# Shaping a minibinder for an XRE-family helix-turn-helix domain

Our target is the XRE-family helix-turn-helix domain of a DNA-binding transcriptional regulator from Bacteroidales.

Here is the target sequence: MDFYDIIKDRRVLLNITQQDLADISGVSLRTIKAIEKGNGNPSIDTLRKIADALGLELIMKVREIPKL

And here is the minibinder we start from: PNLEEVRRVLAAIAAQFFDMEGFLKPRRAKGARVRAEVKALREAGRDEEADRVEDEFREWARKGFRPKLAAFRRLIARLEEALQ

The predicted pose of the binder on its target:
Amino acid sequence: MDFYDIIKDRRVLLNITQQDLADISGVSLRTIKAIEKGNGNPSIDTLRKIADALGLELIMKVREIPKL
Amino acid sequence: PNLEEVRRVLAAIAAQFFDMEGFLKPRRAKGARVRAEVKALREAGRDEEADRVEDEFREWARKGFRPKLAAFRRLIARLEEALQ
Repeated sequence: MDFYDIIKDRRVLLNITQQDLADISGVSLRTIKAIEKGNGNPSIDTLRKIADALGLELIMKVREIPKL
Repeated sequence: PNLEEVRRVLAAIAAQFFDMEGFLKPRRAKGARVRAEVKALREAGRDEEADRVEDEFREWARKGFRPKLAAFRRLIARLEEALQ
């Protein structure tokens, strides 16, 4: 599940509108609509603001080397 | 699973949605007024004032929403525990 789907699903779960998310996160409504359509290329700062508003964490993991 | 606890938690979740709507409805109305004021200020070239108005509203909205989100997270955790 990519981050575009996670953002939309979390917003719907909380029963808030895209405008509500824009107001809470400080990210423009246009950007939120683009992200939820899968079209945006949001900065890390934009993703952090959205995650903060939705109660999500951004996590970076070291990639595991596949076993042979 | 603890079915009596599940029933109590579901009732609390419904109450939390009602409480959240009591916050969101006034916020949506205030947001519409703020957006109109910001538009007027920017059209008048008063960008610093427009920024201040936007920032104050967004901080107010975020500050009011955070405890509502925390309450939902605690109720979801209770529900997950009751369903084991």

All the structures and binding effects we discuss are predicted by computation, and none is a laboratory measurement.

## The binder's first helix

Let's begin with tyrosine in place of Arg35 on the binder. The arginine rests against the target's Gln19 and forms a salt bridge with its Asp23.

This variant is predicted to leave the binder about as able to bind the target, so we keep the starting design. The tyrosine makes a hydrogen bond to Asp23, which suggests that a neutral side chain can stand in for the charge if it reaches the same partner.

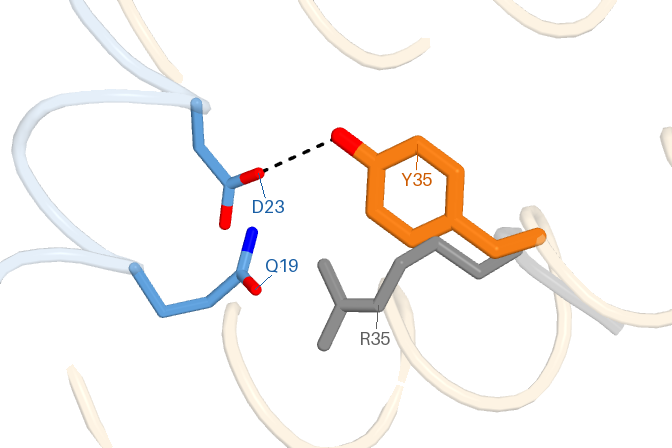
Tyrosine in place of Arg35, with the old side chain in gray, the new one in orange, and the target's Gln19 and Asp23 in blue. The close-ups each come from a single predicted structure, whose polar contacts are dashed; the text counts only contacts that most of the models share.

Next we put valine in place of Arg28, an arginine that lies against the target's Asp20 and pairs with its charge.

The prediction is a loss of affinity relative to the starting design. No reliable bound arrangement emerges, so we have no new contacts to inspect. Valine is short and uncharged, and giving up the salt bridge is a plausible cause. Arg28 stays.

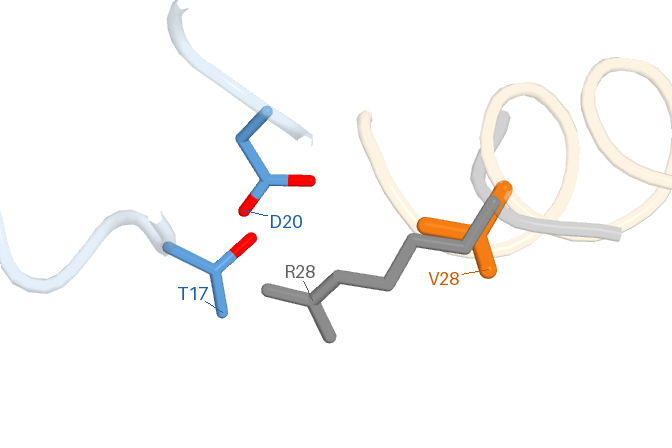
Valine in place of Arg28, with the variant overlaid on the earlier design's pose beside the target's Thr17 and Asp20.

Back at the residue that meets the target's Gln19 and Asp23, we try glutamate in place of Arg35.

This variant is predicted to bind less avidly than the best design so far, and we set it aside. Its placement on the target is uncertain, but the chemistry offers a reason: a negative side chain would repel the aspartate that arginine attracts.

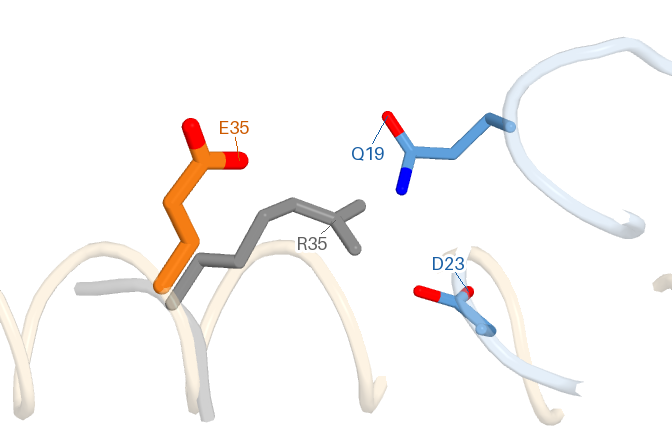
Glutamate in place of Arg35, shown with the target's Gln19 and Asp23.

Now take isoleucine in place of Phe17, whose ring sits against the target's Leu14 and Asn15.

The mutation is predicted to leave us with a roughly equal binder, and we keep the phenylalanine. Isoleucine only grazes Asn15, while the binder's Leu24 picks up a contact with the target's Asp20. Perhaps that compensates, or perhaps the ring contributes little to begin with.

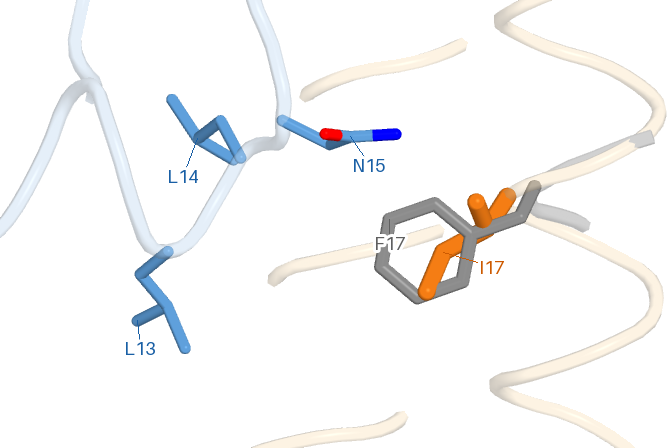
Isoleucine in place of Phe17, shown with the target's Leu13, Leu14 and Asn15.

What about threonine in place of Arg35? Again we remove the side chain that leans on the target's Gln19 and bridges to its Asp23.

For this mutant, computed binding is diminished, and Arg35 stays. The modelled complex is too uncertain to read, but we can compare the replacements. Threonine and tyrosine both carry a hydroxyl, yet only the longer tyrosine holds level. The position seems to need a hydrogen bond donor with enough reach for Asp23.

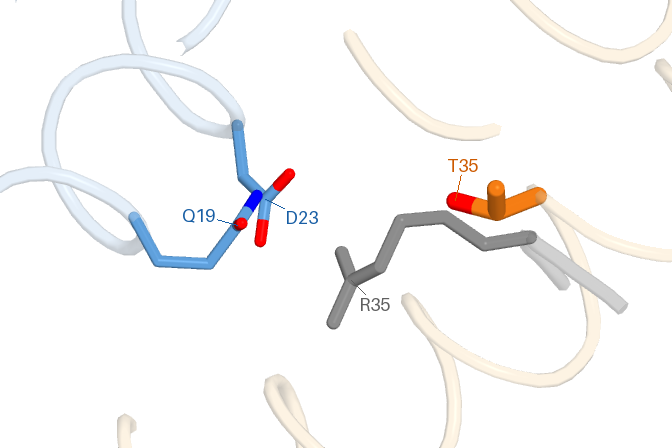
Threonine in place of Arg35, shown with the target's Gln19 and Asp23.

## The second helix, opposite the target's Arg10 and Gly26

We cross to the binder's second helix with aspartate in place of Arg73. This arginine sits close to another positive side chain, the target's Arg10.

Think of this mutation as a large upgrade to predicted binding. Asp73 forms a salt bridge with Arg10, and elsewhere the binder's Leu24 settles against the target's Asp20. The effect is probably so large because one change both removes a repulsion and supplies an attraction. This is now the best design so far, and we carry Asp73 forward.

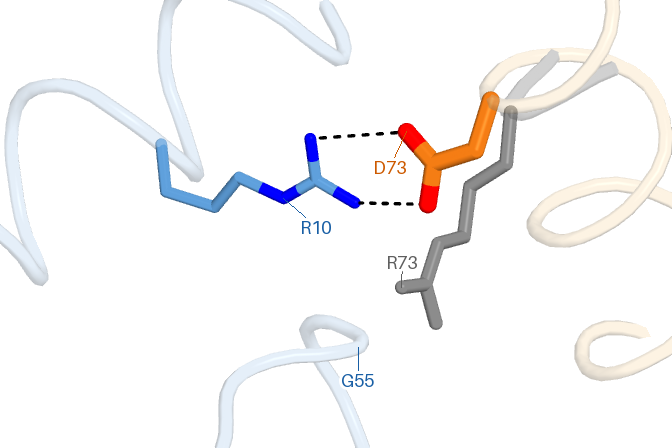
Aspartate in place of Arg73, shown with the target's Arg10 and Gly55.

On that background, we put lysine in place of Arg58, which lies against Gly26 in a loop of the target.

The lysine variant is expected to leave the binder less able to bind, so we keep the arginine. Lysine still touches Gly26 and carries the same charge, so the contacts don't explain the drop. Arginine's flat end group may fit better against the exposed backbone around a glycine, but that is conjecture.

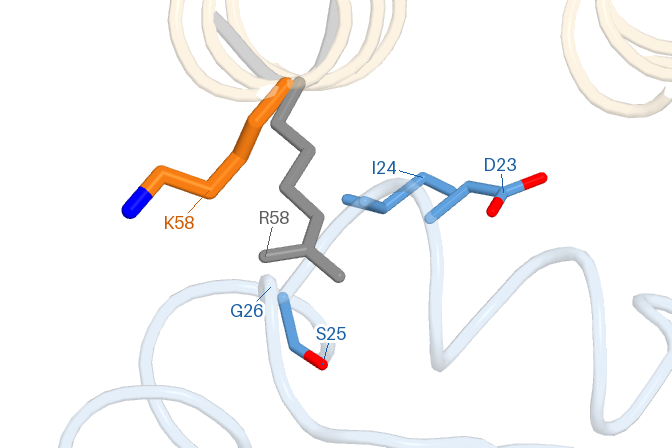
Lysine in place of Arg58, shown with the target's Asp23, Ile24, Ser25 and Gly26.

## The target's nonpolar patch and its borders

Consider arginine in place of Phe65. The phenylalanine ring covers the target's Ile16 and Ile24.

Here we get a large loss of predicted affinity, and the mutation is dropped. Arg65 finds no lasting contact with the target, and the interface shifts. The binder's Met20, Phe23 and Arg62 now meet the target's Ile16, Ile24 and Ser25, respectively, while the binder's Arg66 loses its salt bridge to the target's Asp52. Burying a charge against isoleucines is costly, which probably drives the rearrangement.

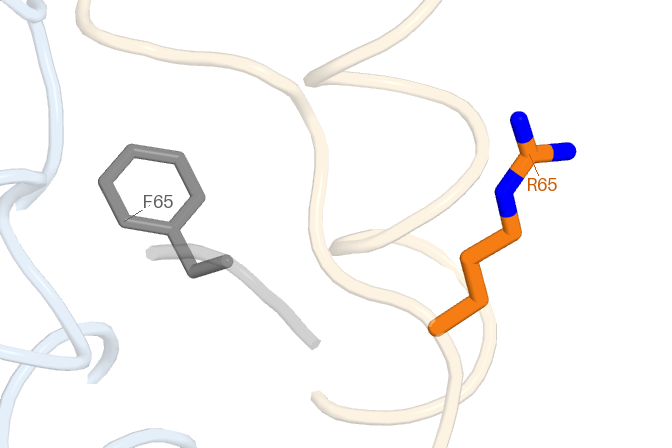
Arginine in place of Phe65, with the old binder overlaid on the new pose and no target residue near enough to draw.

Next comes tryptophan in place of Phe57, a ring that rests on the target's Asp23.

This variant is predicted to bind about as well as the best design so far, so Phe57 stays. Tryptophan also rests on Asp23, and the binder's Arg62 gains contact with the target's Ile24. However, the binder's Phe65 and Arg66 part from the target's Ile16 and Asp52, respectively. The larger ring appears to reshuffle contacts without a net benefit.

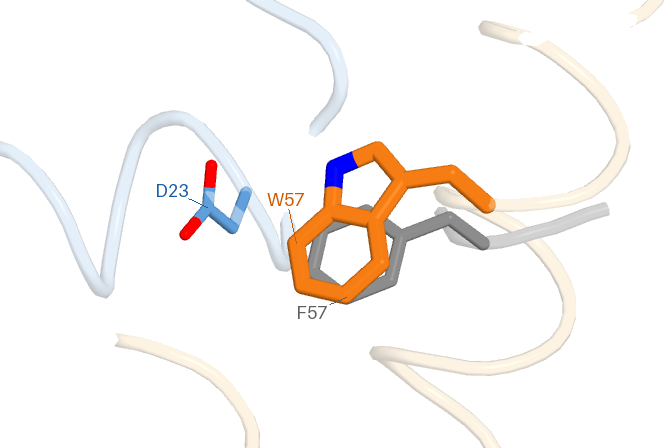
Tryptophan in place of Phe57, shown with the target's Asp23.

Now we try asparagine in place of Arg62. In the best design so far, this arginine forms a salt bridge with the target's Asp52.

The mutation is expected to leave an about equally good binder, and we don't adopt it. Asn62 makes a hydrogen bond to the backbone of the target's Ile24, while the binder's Phe65 slips off the target's Ile16. One polar interaction seems able to replace another here.

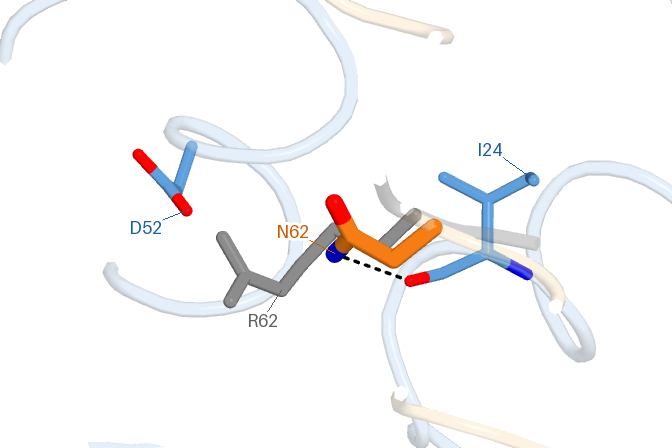
Asparagine in place of Arg62, shown with the target's Ile24 and Asp52.

Further along, we put tyrosine in place of Phe72, which nestles against the target's Leu13 and Leu14.

In this mutant, modelled binding is preserved, and we stay with Phe72. Tyrosine meets the same leucines, although the binder's Phe17 loses touch with Leu14. The shared aromatic ring probably does the work, with no evident help from the hydroxyl.

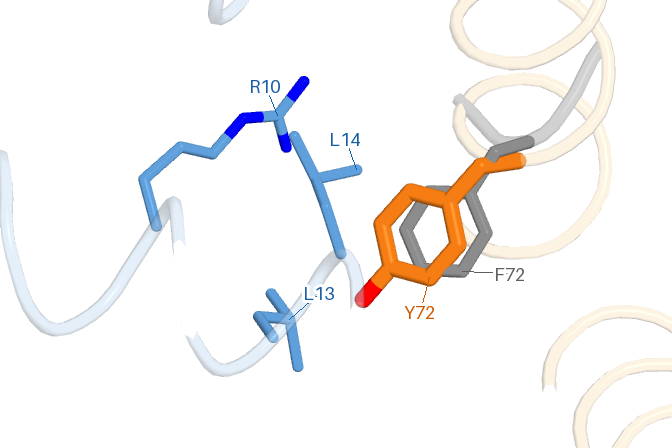
Tyrosine in place of Phe72, shown with the target's Arg10, Leu13 and Leu14.

Let's return to the ring over the target's Ile16 and Ile24, this time with valine in place of Phe65.

Think of this one as roughly neutral for predicted binding, so Phe65 remains. Valine reaches Ile24 but not Ile16. The binder's Arg62 also comes against Ile24, and its Phe72 leaves the target's Leu13. Set beside arginine at position 65, valine suggests that being nonpolar matters more here than being large or aromatic.

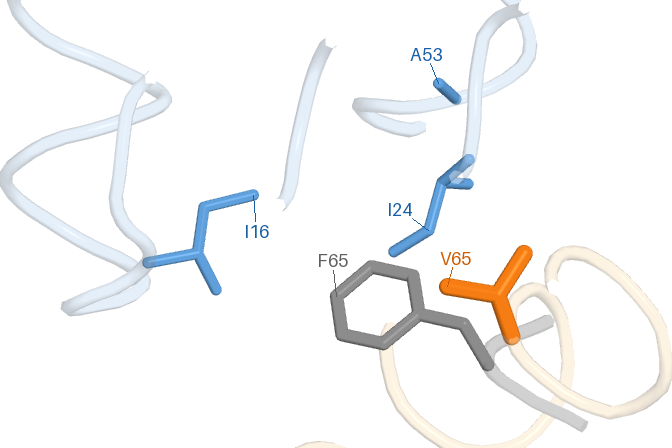
Valine in place of Phe65, shown with the target's Ile16, Ile24 and Ala53.

## Around the target's Asp23 and the rim of the site

Now take histidine in place of Arg58, the arginine lying against the target's Gly26.

The histidine variant is predicted to leave the binder better able to bind. His58 keeps the Gly26 contact, rests on the target's Asp23 and makes a hydrogen bond to that residue's backbone. The binder's Ala61 also meets the target's Ile24. Recall that lysine keeps the charge and fares worse, so shape and hydrogen bond geometry probably count for more here. We carry His58 forward alongside Asp73.

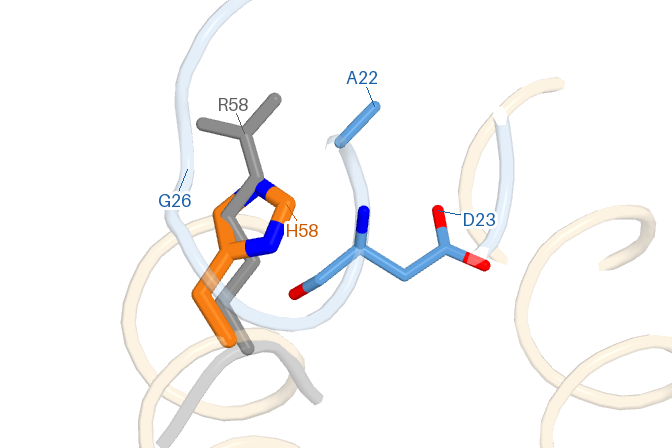
Histidine in place of Arg58, shown with the target's Ala22, Asp23 and Gly26.

From that design, we try methionine in place of Ile76, a binder residue with no consistent partner on the target.

Predicted affinity comes out near parity, and we keep the isoleucine. The longer, more flexible methionine just brushes the target's Leu13, presumably burying too little surface to matter.

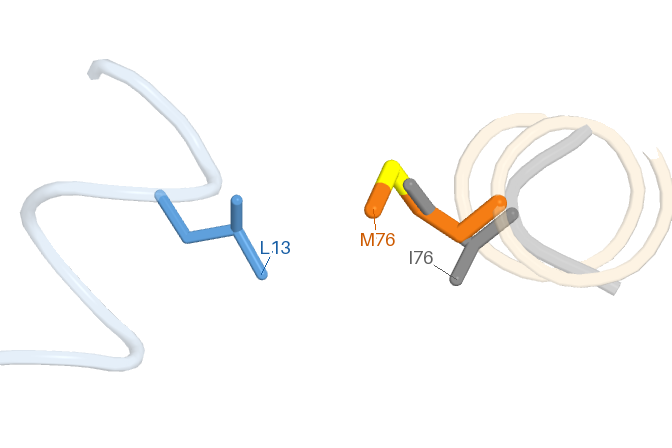
Methionine in place of Ile76, shown with the target's Leu13.

On the binder's first helix, we put arginine in place of Ala32. This alanine makes no sustained contact with the target.

The variant is expected to bind about as avidly as the best design so far, so Ala32 stays. The arginine finds no regular partner either. Although this helix faces acidic target residues, extra positive charge seems to offer little unless it is placed to meet them.

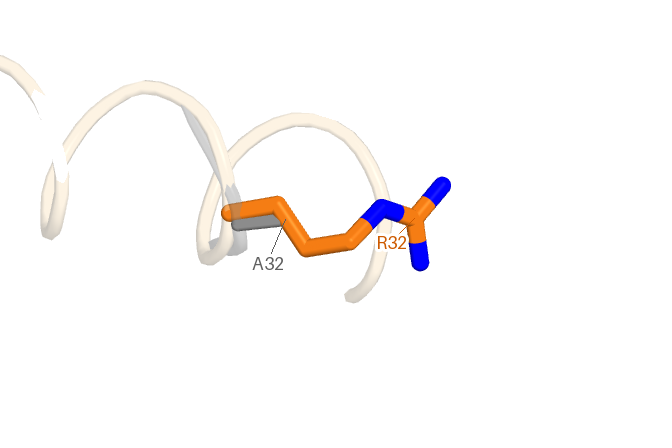
Arginine in place of Ala32, with no target residue near enough to draw.

Now consider leucine in place of Arg27. In the starting design this arginine forms salt bridges with the target's Asp20 and Asp23, but in the best design so far it only skims Asp23.

The mutation leaves us with a binder predicted to be stronger, and we keep it. Leu27 fits against the target's Asp23 and Ile24. The likely explanation is that the arginine has little left to contribute in this setting, whereas leucine extends the nonpolar cover over Ile24. It pays to judge a residue by its contacts in the current design.

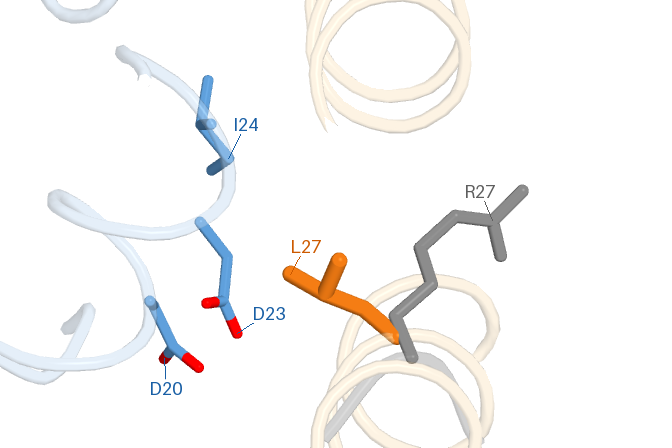
Leucine in place of Arg27, shown with the target's Asp20, Asp23 and Ile24.

## The interface as a whole

The best design overall has leucine in place of Arg27, histidine in place of Arg58 and aspartate in place of Arg73. It is predicted to bind far better than the starting design, and its interface is modelled with confidence.

Here is its sequence: PNLEEVRRVLAAIAAQFFDMEGFLKPLRAKGARVRAEVKALREAGRDEEADRVEDEFHEWARKGFRPKLAAFDRLIARLEEALQ

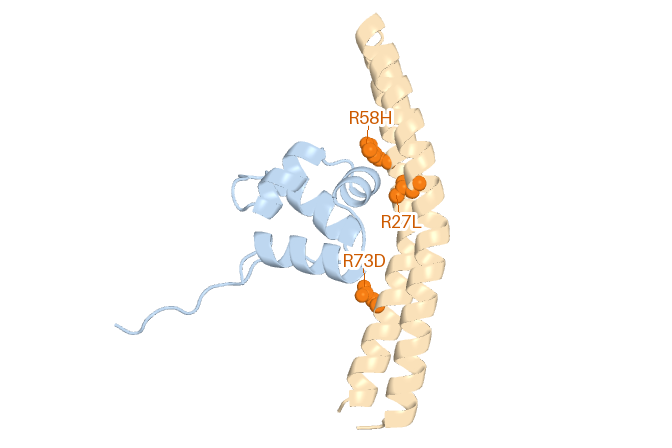
The whole final complex, with the target in pale blue, the binder in pale orange and the side chains that differ from the start as orange spheres.

So what does this target want from a binder? The predictions favor nonpolar cover over its Leu13, Leu14, Ile16, Ile24 and Leu54, supplied by the binder's Phe17, Leu24, Leu27, Ala61, Phe65, Leu69 and Phe72. There is some freedom in size, since isoleucine at 17, valine at 65 and tyrosine at 72 are each tolerated.

Around that patch, they favor charges matched locally. The binder's Asp73 pairs with the target's Arg10, and its Arg28, Arg35 and Arg66 pair with the target's Asp20, Asp23 and Asp52, respectively. Tyrosine can also serve at position 35. At 58, the preference is for histidine, which reaches the target's backbone.

On the binder, the predictions argue against arginine at 65 or 73, lysine at 58, valine at 28, and a short or acidic side chain at 35. They favor a nonpolar centre, bordered by polar side chains that can each reach a complementary partner.